Scientist: The target is a nuclear transport factor 2 family protein from Brevundimonas: MIAAALISALTVCEPGAVARTAAEAVDAFMAAYNARDLAAAEAVISPGARIGLGAGLQMTGADLIGNYRTHIFLTEPAYVMRPLQQLAVGDTVAQTEAFTGGPQGTFTGLTVYRVKDGCIVEMSVNT

The starting nanobody, numbered sequentially, is: QVQLVESGGGLVQAGGSLRLSCAASGSTSSIYLMGWYRQAPGKERELVAAILIGGRIKYADSVKGRFTISRDNAKNTVYLQMNSLKPEDTAVYYCNFGKALNPKLPRFGIDYWGKGTPVTVSS

Co-folded model of the target and the binder:
Amino acid sequence: MIAAALISALTVCEPGAVARTAAEAVDAFMAAYNARDLAAAEAVISPGARIGLGAGLQMTGADLIGNYRTHIFLTEPAYVMRPLQQLAVGDTVAQTEAFTGGPQGTFTGLTVYRVKDGCIVEMSVNT
Amino acid sequence: QVQLVESGGGLVQAGGSLRLSCAASGSTSSIYLMGWYRQAPGKERELVAAILIGGRIKYADSVKGRFTISRDNAKNTVYLQMNSLKPEDTAVYYCNFGKALNPKLPRFGIDYWGKGTPVTVSS
């Protein structure tokens, strides 16, 4: 089916594909995560995104999406990520977040996002 | 790094049983999910069974009541007991562990996969 081939099986965030602000991209990511919407998450996170987890630990956007596909999105809403406060300047968004519903209780942290042309290209996660 | 080694596959007649094992070695702290996936020729890899965060177990509808997933944390091993096997269970079975890179950030995990163990169920 030619139409199926033209509609990619993967929705990849391409810079400039969606006109939105940095804050809107982060909001879309929060919504996609909480809705377990893999296609929406793929549409906002660049596969090459650099995700810093502290102490020199890093992963890529592709790693994160893969983990969503196989693990995190398999469950009922066991984890809910709730934005608390958000500050946005240009391509940078700083946001405090509560992550609830996990076996170890509530975690809170500060994430700094970099957004380029509507795609998240960097996260620095601090707890 | 986590390395996963599956064992227990093979050829079995329909109605028979097999027990798959997957032993993890290396840096096995912060494992939050252990599971089995399978891939038949020409098909996409699919979830068979998983032990999720908090101990909840999920099975594919096609294996419920026939397959049982379990784990031995002391041995870092996950098992899949497969009973009442059918020809449509024929596939390569892969174990998969999800590991949190930072234990304070369990939502940021990475996948480790075994190389797979073939299971053939003949009629």

Colleague: All structures and binding effects here are calculated, and only experiments could confirm them.

Scientist: What does Ile110 to Ser do? That isoleucine, in the binder's CDR3, only grazes target Asn67.

Colleague: It is predicted to weaken binding greatly, and no reliable pose emerges. So faint a contact doesn't explain the loss; perhaps isoleucine supports the loop itself.

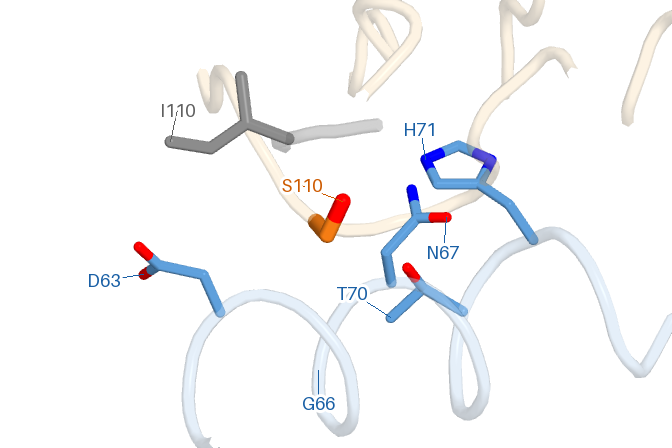
Ile110 to Ser near target Asp63 and Asn67, overlaid on the earlier pose, with the old side chain gray, the new orange and target residues blue. Here and below, any dashes link polar atoms that lie close in one sampled model; the discussion ignores those that don't recur across predictions.

Scientist: And Ile53 to Phe with Phe108 to Gly? Ile53, in CDR2, meets target Tyr79 and Pro103, while Phe108, in CDR3, sits among target Ile51, Leu53, Met59, Leu64 and Val125.

Colleague: The variant scores below the baseline, still the starting design. Its placement is uncertain. Glycine probably leaves that hydrophobic pocket empty, though either edit could be responsible.

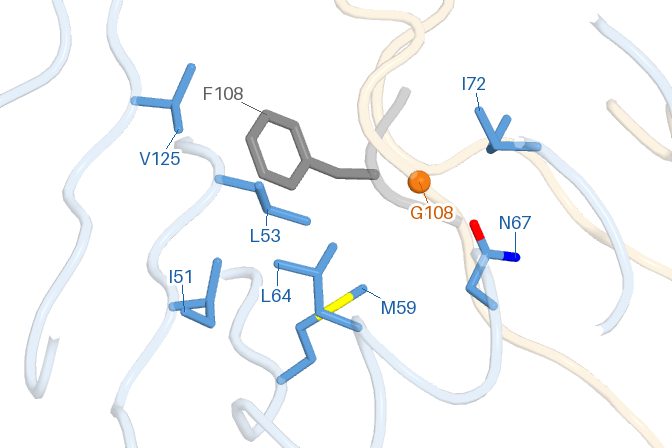
Phe108 to Gly amid target Ile51, Leu53, Met59, Leu64 and Val125.

Scientist: What about Asn102 to Met with Pro103 to Gly, in CDR3? The asparagine hydrogen-bonds to target Leu53's backbone, and the proline brushes target Gln104.

Colleague: The calculation disfavors the pair and settles on no pose. Methionine's side chain cannot replace that bond, and glycine may loosen the loop.

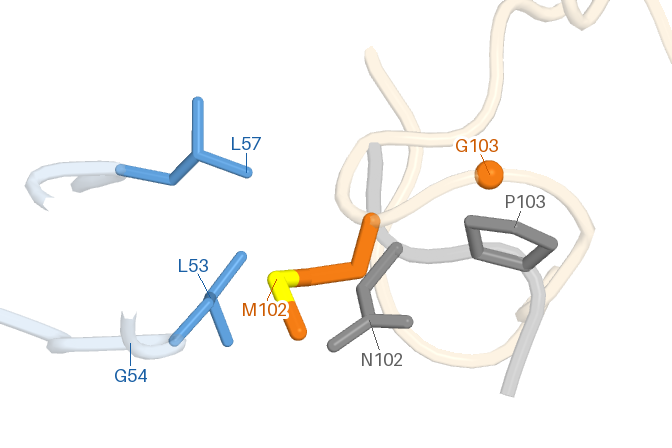
Asn102 to Met and Pro103 to Gly near target Leu53, Gly54 and Leu57.

Scientist: Suppose CDR3 takes Asn96 to Tyr, Asn102 to Lys and Leu105 to Tyr. The asparagines hydrogen-bond to target His71 and Leu53, respectively; the leucine touches target Leu53, Val125 and Thr127.

Colleague: That is predicted to be deleterious. The new contacts are unclear, but larger side chains may fit poorly where compact ones serve.

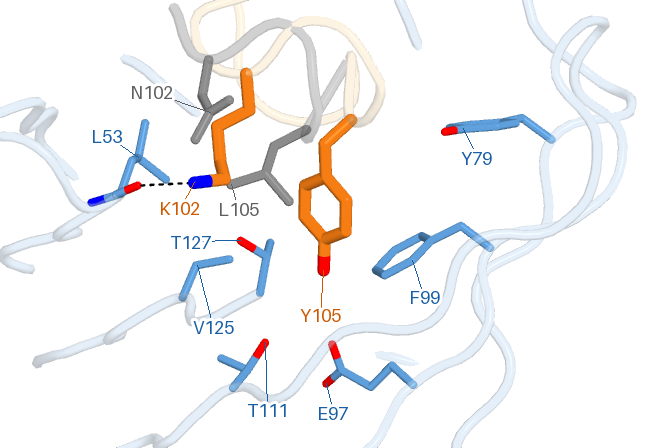
Leu105 to Tyr and Asn102 to Lys near target Leu53, Val125 and Thr127.

Scientist: How about Phe97 to Lys with Leu101 to Asn, also in CDR3? Phe97 has no consistent target contact; Leu101 rests against target Leu53 and Met59.

Colleague: This scores far below the baseline, without a dependable pose. Polar asparagine may suit that greasy patch poorly, and Phe97 may matter within the binder.

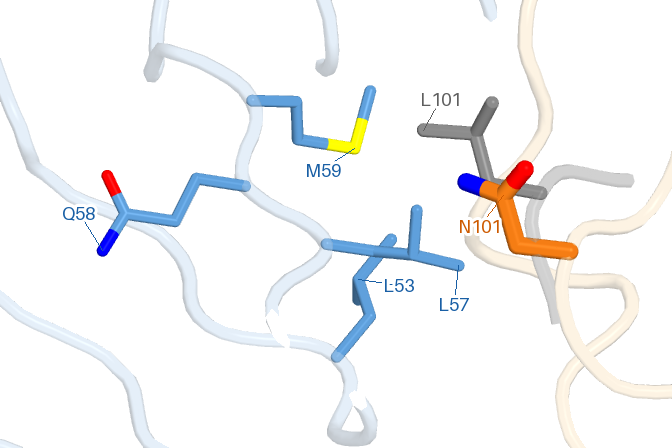
Leu101 to Asn beside target Leu53 and Met59.

Scientist: And Arg107 to Gln with Gly109 to Ser? The CDR3 arginine touches target Met81 and Phe99 and forms a salt bridge with Glu97. The glycine skims target Met59 and Asn67.

Colleague: Together they are predicted to strengthen binding, and the variant becomes the baseline. Gln107 loses the salt bridge but lies against target Tyr33, Tyr79, Met81 and Phe99, hydrogen-bonding to the backbones of Val80 and Thr100. An amide both donates and accepts hydrogen bonds, which may explain the gain, although the edits aren't separated. Ser109 makes only glancing contacts. Elsewhere, binder Ile53 gains a backbone bond to target Glu76, while binder Tyr32 loses its bond to target Asn67.

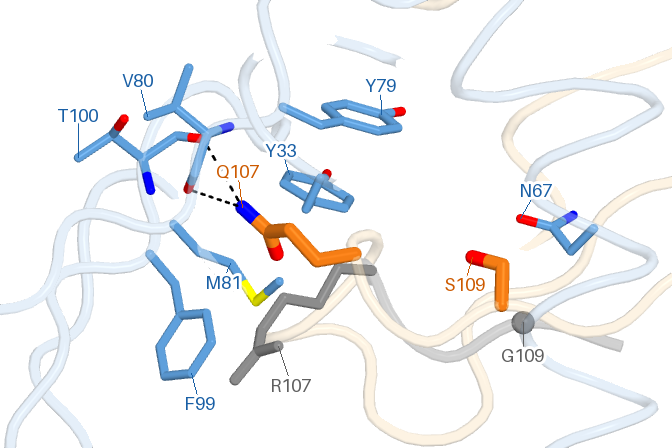
Arg107 to Gln and Gly109 to Ser with target Tyr33, Tyr79, Val80, Met81, Phe99 and Thr100.

Scientist: What of Leu33 to Phe in CDR1, with Leu52 to Ser and Arg56 to His in CDR2? Leu33 touches target His71 and Glu76, Leu52 touches target Thr75 and Glu76, and Arg56 hydrogen-bonds to that threonine's backbone.

Colleague: They are strongly disfavored by the calculation, which cannot place the binder reliably. Crowding at 33 or lost packing at 52 could contribute.

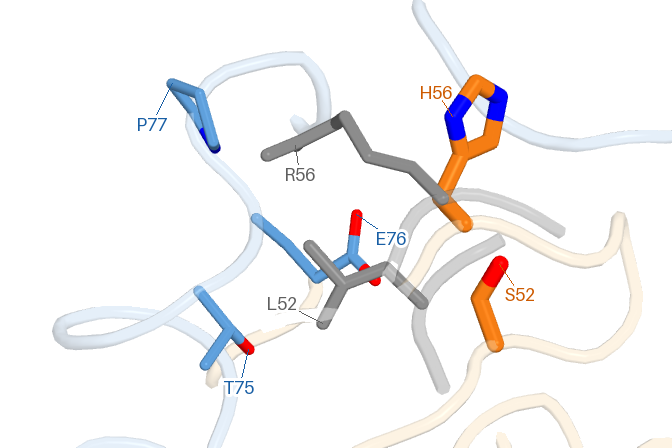
Arg56 to His and Leu52 to Ser, overlaid on the earlier pose, near target Thr75 and Glu76.

Scientist: And Arg56 to Lys alone, changing the residue bonded to target Thr75?

Colleague: That scores above the baseline and is carried forward. Lysine only grazes target Glu76. The Thr75 bond disappears, as do those from binder Ile53 to target Glu76 and binder Asp111 to target His71, so the contacts don't explain the gain.

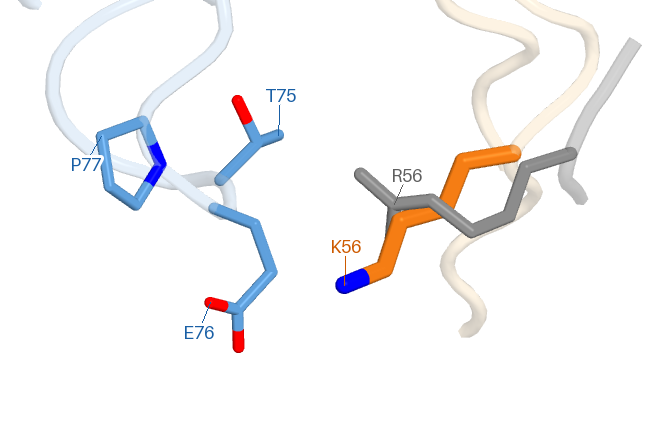
Arg56 to Lys beside target Thr75, Glu76 and Pro77.

Scientist: How do Leu33 to Met, Asn96 to Arg and Ile110 to Leu fare? Leu33 and Asn96 both meet target His71, and Ile110 now lies against target Asp63.

Colleague: Predicted binding weakens sharply, leaving no trustworthy pose. Arginine may be too long to reproduce asparagine's hydrogen bond, but the blame could be shared.

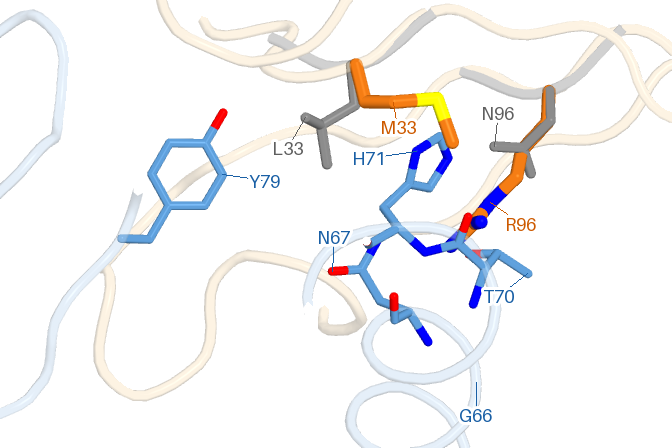
Leu33 to Met and Asn96 to Arg, overlaid on the earlier pose, near target Thr70, His71 and Tyr79.

Scientist: What about just Leu33 to Tyr, at that contact with target His71?

Colleague: It is predicted to be strongly deleterious. The binder shifts, the tyrosine finds no stable partner, and binder Asn96 loses its bond to His71. Binder Tyr32 and Tyr37 also lose packing. The ring is probably too bulky here.

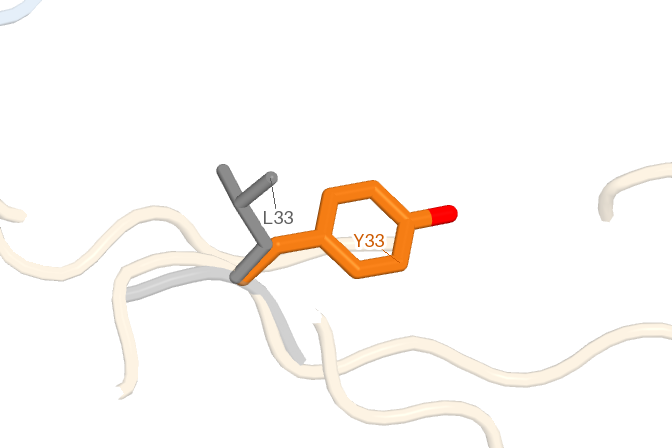
Leu33 to Tyr, with the old binder overlaid on the new pose and no target residue near enough to draw.

Scientist: And Pro106 to Tyr? This CDR3 proline rests on target Tyr79 and Pro103.

Colleague: The variant falls far below the baseline, with its placement unresolved. Proline restricts the backbone, so it may hold a loop shape that tyrosine cannot.

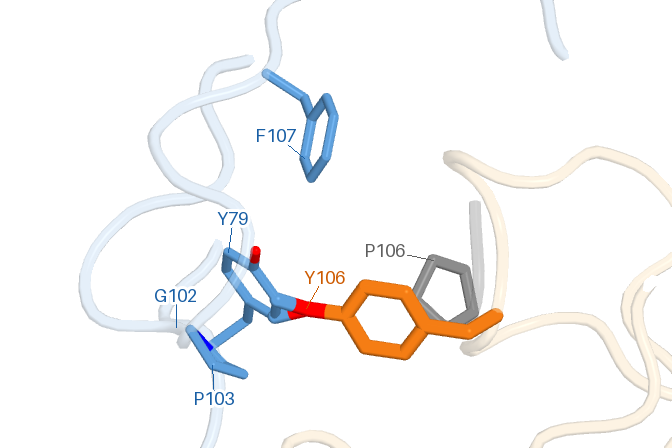
Pro106 to Tyr near target Tyr79, Pro103 and Phe107.

Scientist: Take Tyr32 to Leu with Leu101 to Pro. The CDR1 tyrosine touches target Pro103, and the leucine covers target Leu53 and Met59.

Colleague: The calculation heavily disfavors this and gives no firm pose. Proline could distort CDR3 and reduce hydrophobic contact, though losing the tyrosine may also matter.

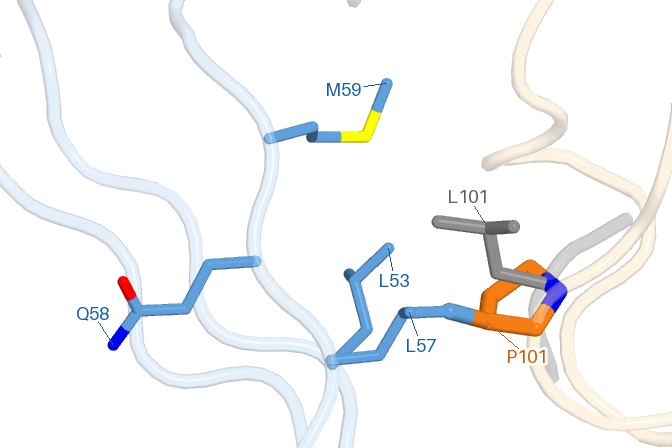
Leu101 to Pro beside target Leu53 and Met59.

Scientist: What happens with Leu52 to Ile, Phe97 to Asn and Pro103 to Ala? Leu52 touches target Thr75, Phe97 has no lasting target contact, and the proline brushes target Gln104.

Colleague: The combination is predicted to be beneficial and becomes the baseline. Ile52 keeps Thr75 and adds target Tyr79, while Asn97 and Ala103 only skim target His71 and Gln104, respectively. Isoleucine's branching may fit better, but no edit is isolated. Evidently position 97 needn't be aromatic.

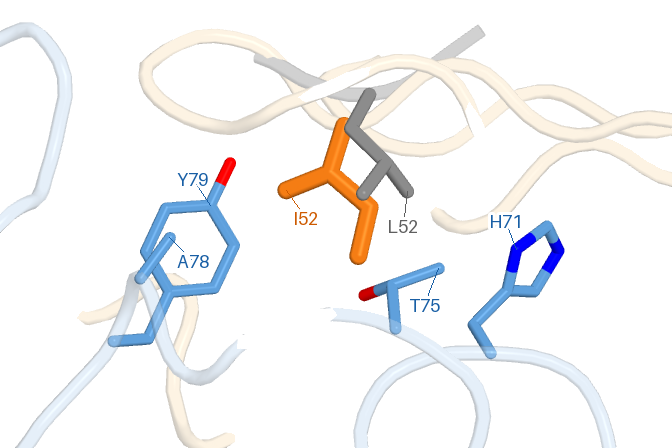
Leu52 to Ile near target Thr75 and Tyr79.

Scientist: And Leu101 to Phe, Pro106 to Gly and Gln107 to Arg? Leu101 meets target Leu53 and Met59, Pro106 meets target Tyr79, and Gln107 bonds to target Val80 and Thr100.

Colleague: They are predicted to weaken binding greatly, and no clear pose remains. Arginine probably forfeits glutamine's backbone bonds, while glycine may slacken the loop.

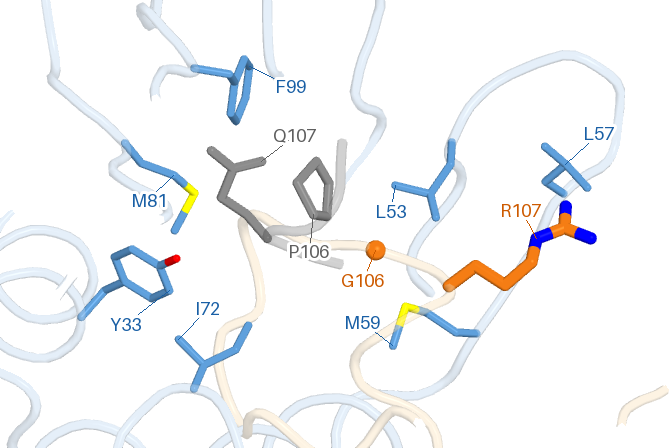
Gln107 to Arg and Pro106 to Gly, overlaid on the earlier pose, near target Tyr33, Met81 and Phe99.

Scientist: How about Leu33 to Gly? The leucine now touches target His71 and Tyr79.

Colleague: It scores far below the baseline. Glycine's backbone hydrogen-bonds to His71, but the side-chain packing goes, along with binder Leu47's contact with target Leu74 and binder Ile53's backbone bond to target Tyr79. Since tyrosine also fares poorly, this site seems to prefer a medium-sized hydrophobic residue.

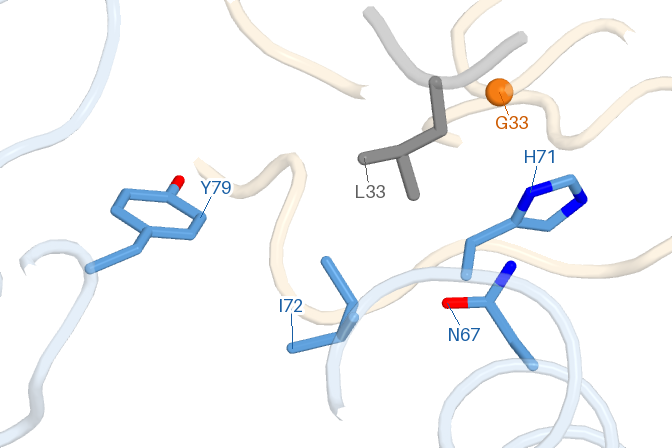
Leu33 to Gly near target His71 and Tyr79.

Scientist: What about Gly54 to Arg, Pro106 to Gly and Phe108 to Gly? Gly54, in CDR2, grazes target Ala78, and Pro106 touches target Tyr79. Phe108 nestles among target Ile51, Leu53, Leu64, Met81, Phe99 and Val125.

Colleague: This is predicted to be highly deleterious, with no reliable placement. Both variants lacking Phe108 lose ground, suggesting the pocket needs filling, though both carry other edits.

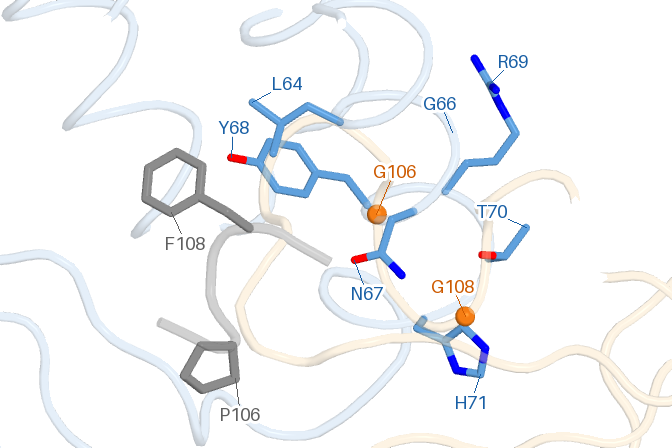
Phe108 to Gly and Pro106 to Gly, overlaid on the earlier pose, near target Leu64, Asn67 and His71.

Scientist: Which design is best overall?

Colleague: The one combining Leu52 to Ile, Arg56 to Lys, Phe97 to Asn, Pro103 to Ala, Arg107 to Gln and Gly109 to Ser. It scores far above the start, with a confidently predicted interface: QVQLVESGGGLVQAGGSLRLSCAASGSTSSIYLMGWYRQAPGKERELVAAIIIGGKIKYADSVKGRFTISRDNAKNTVYLQMNSLKPEDTAVYYCNNGKALNAKLPQFSIDYWGKGTPVTVSS

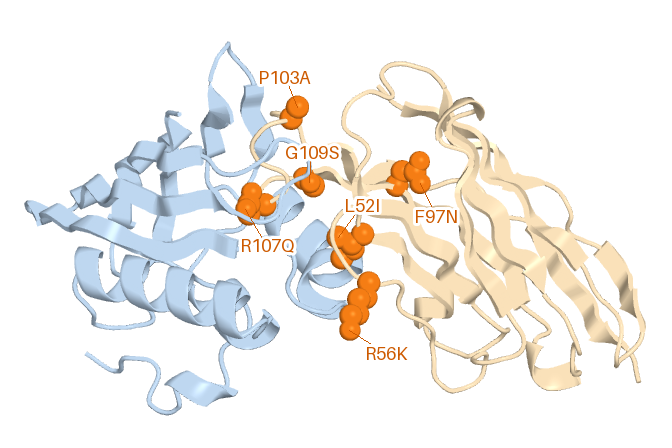
The final complex, with the target pale blue, the binder pale orange and side chains differing from the start as orange spheres.

Scientist: So what does this target want from a binder?

Colleague: The predictions favor hydrophobic CDR3 side chains against the target's strands: an aromatic Phe108 in the pocket, Leu101 on target Leu53 and Met59, and Leu105 on target Phe99 and Val125. They also favor designs with amides at binder positions 107 and 102, bonding to target backbone, and at 96, bonding to target His71. Most of that evidence comes from combined edits. Binder Asp111 and framework Tyr37 add hydrogen bonds to the target helix, and binder Ile52 meets target Thr75 and Tyr79.

Single edits give clearer predicted preferences in the binder: leucine at 33, lysine over arginine at 56, proline at 106 and isoleucine at 110. The calculations argue against a bulky ring or glycine at 33, serine at 110, replacing Pro106, and stripping CDR3 of its hydrophobic contacts.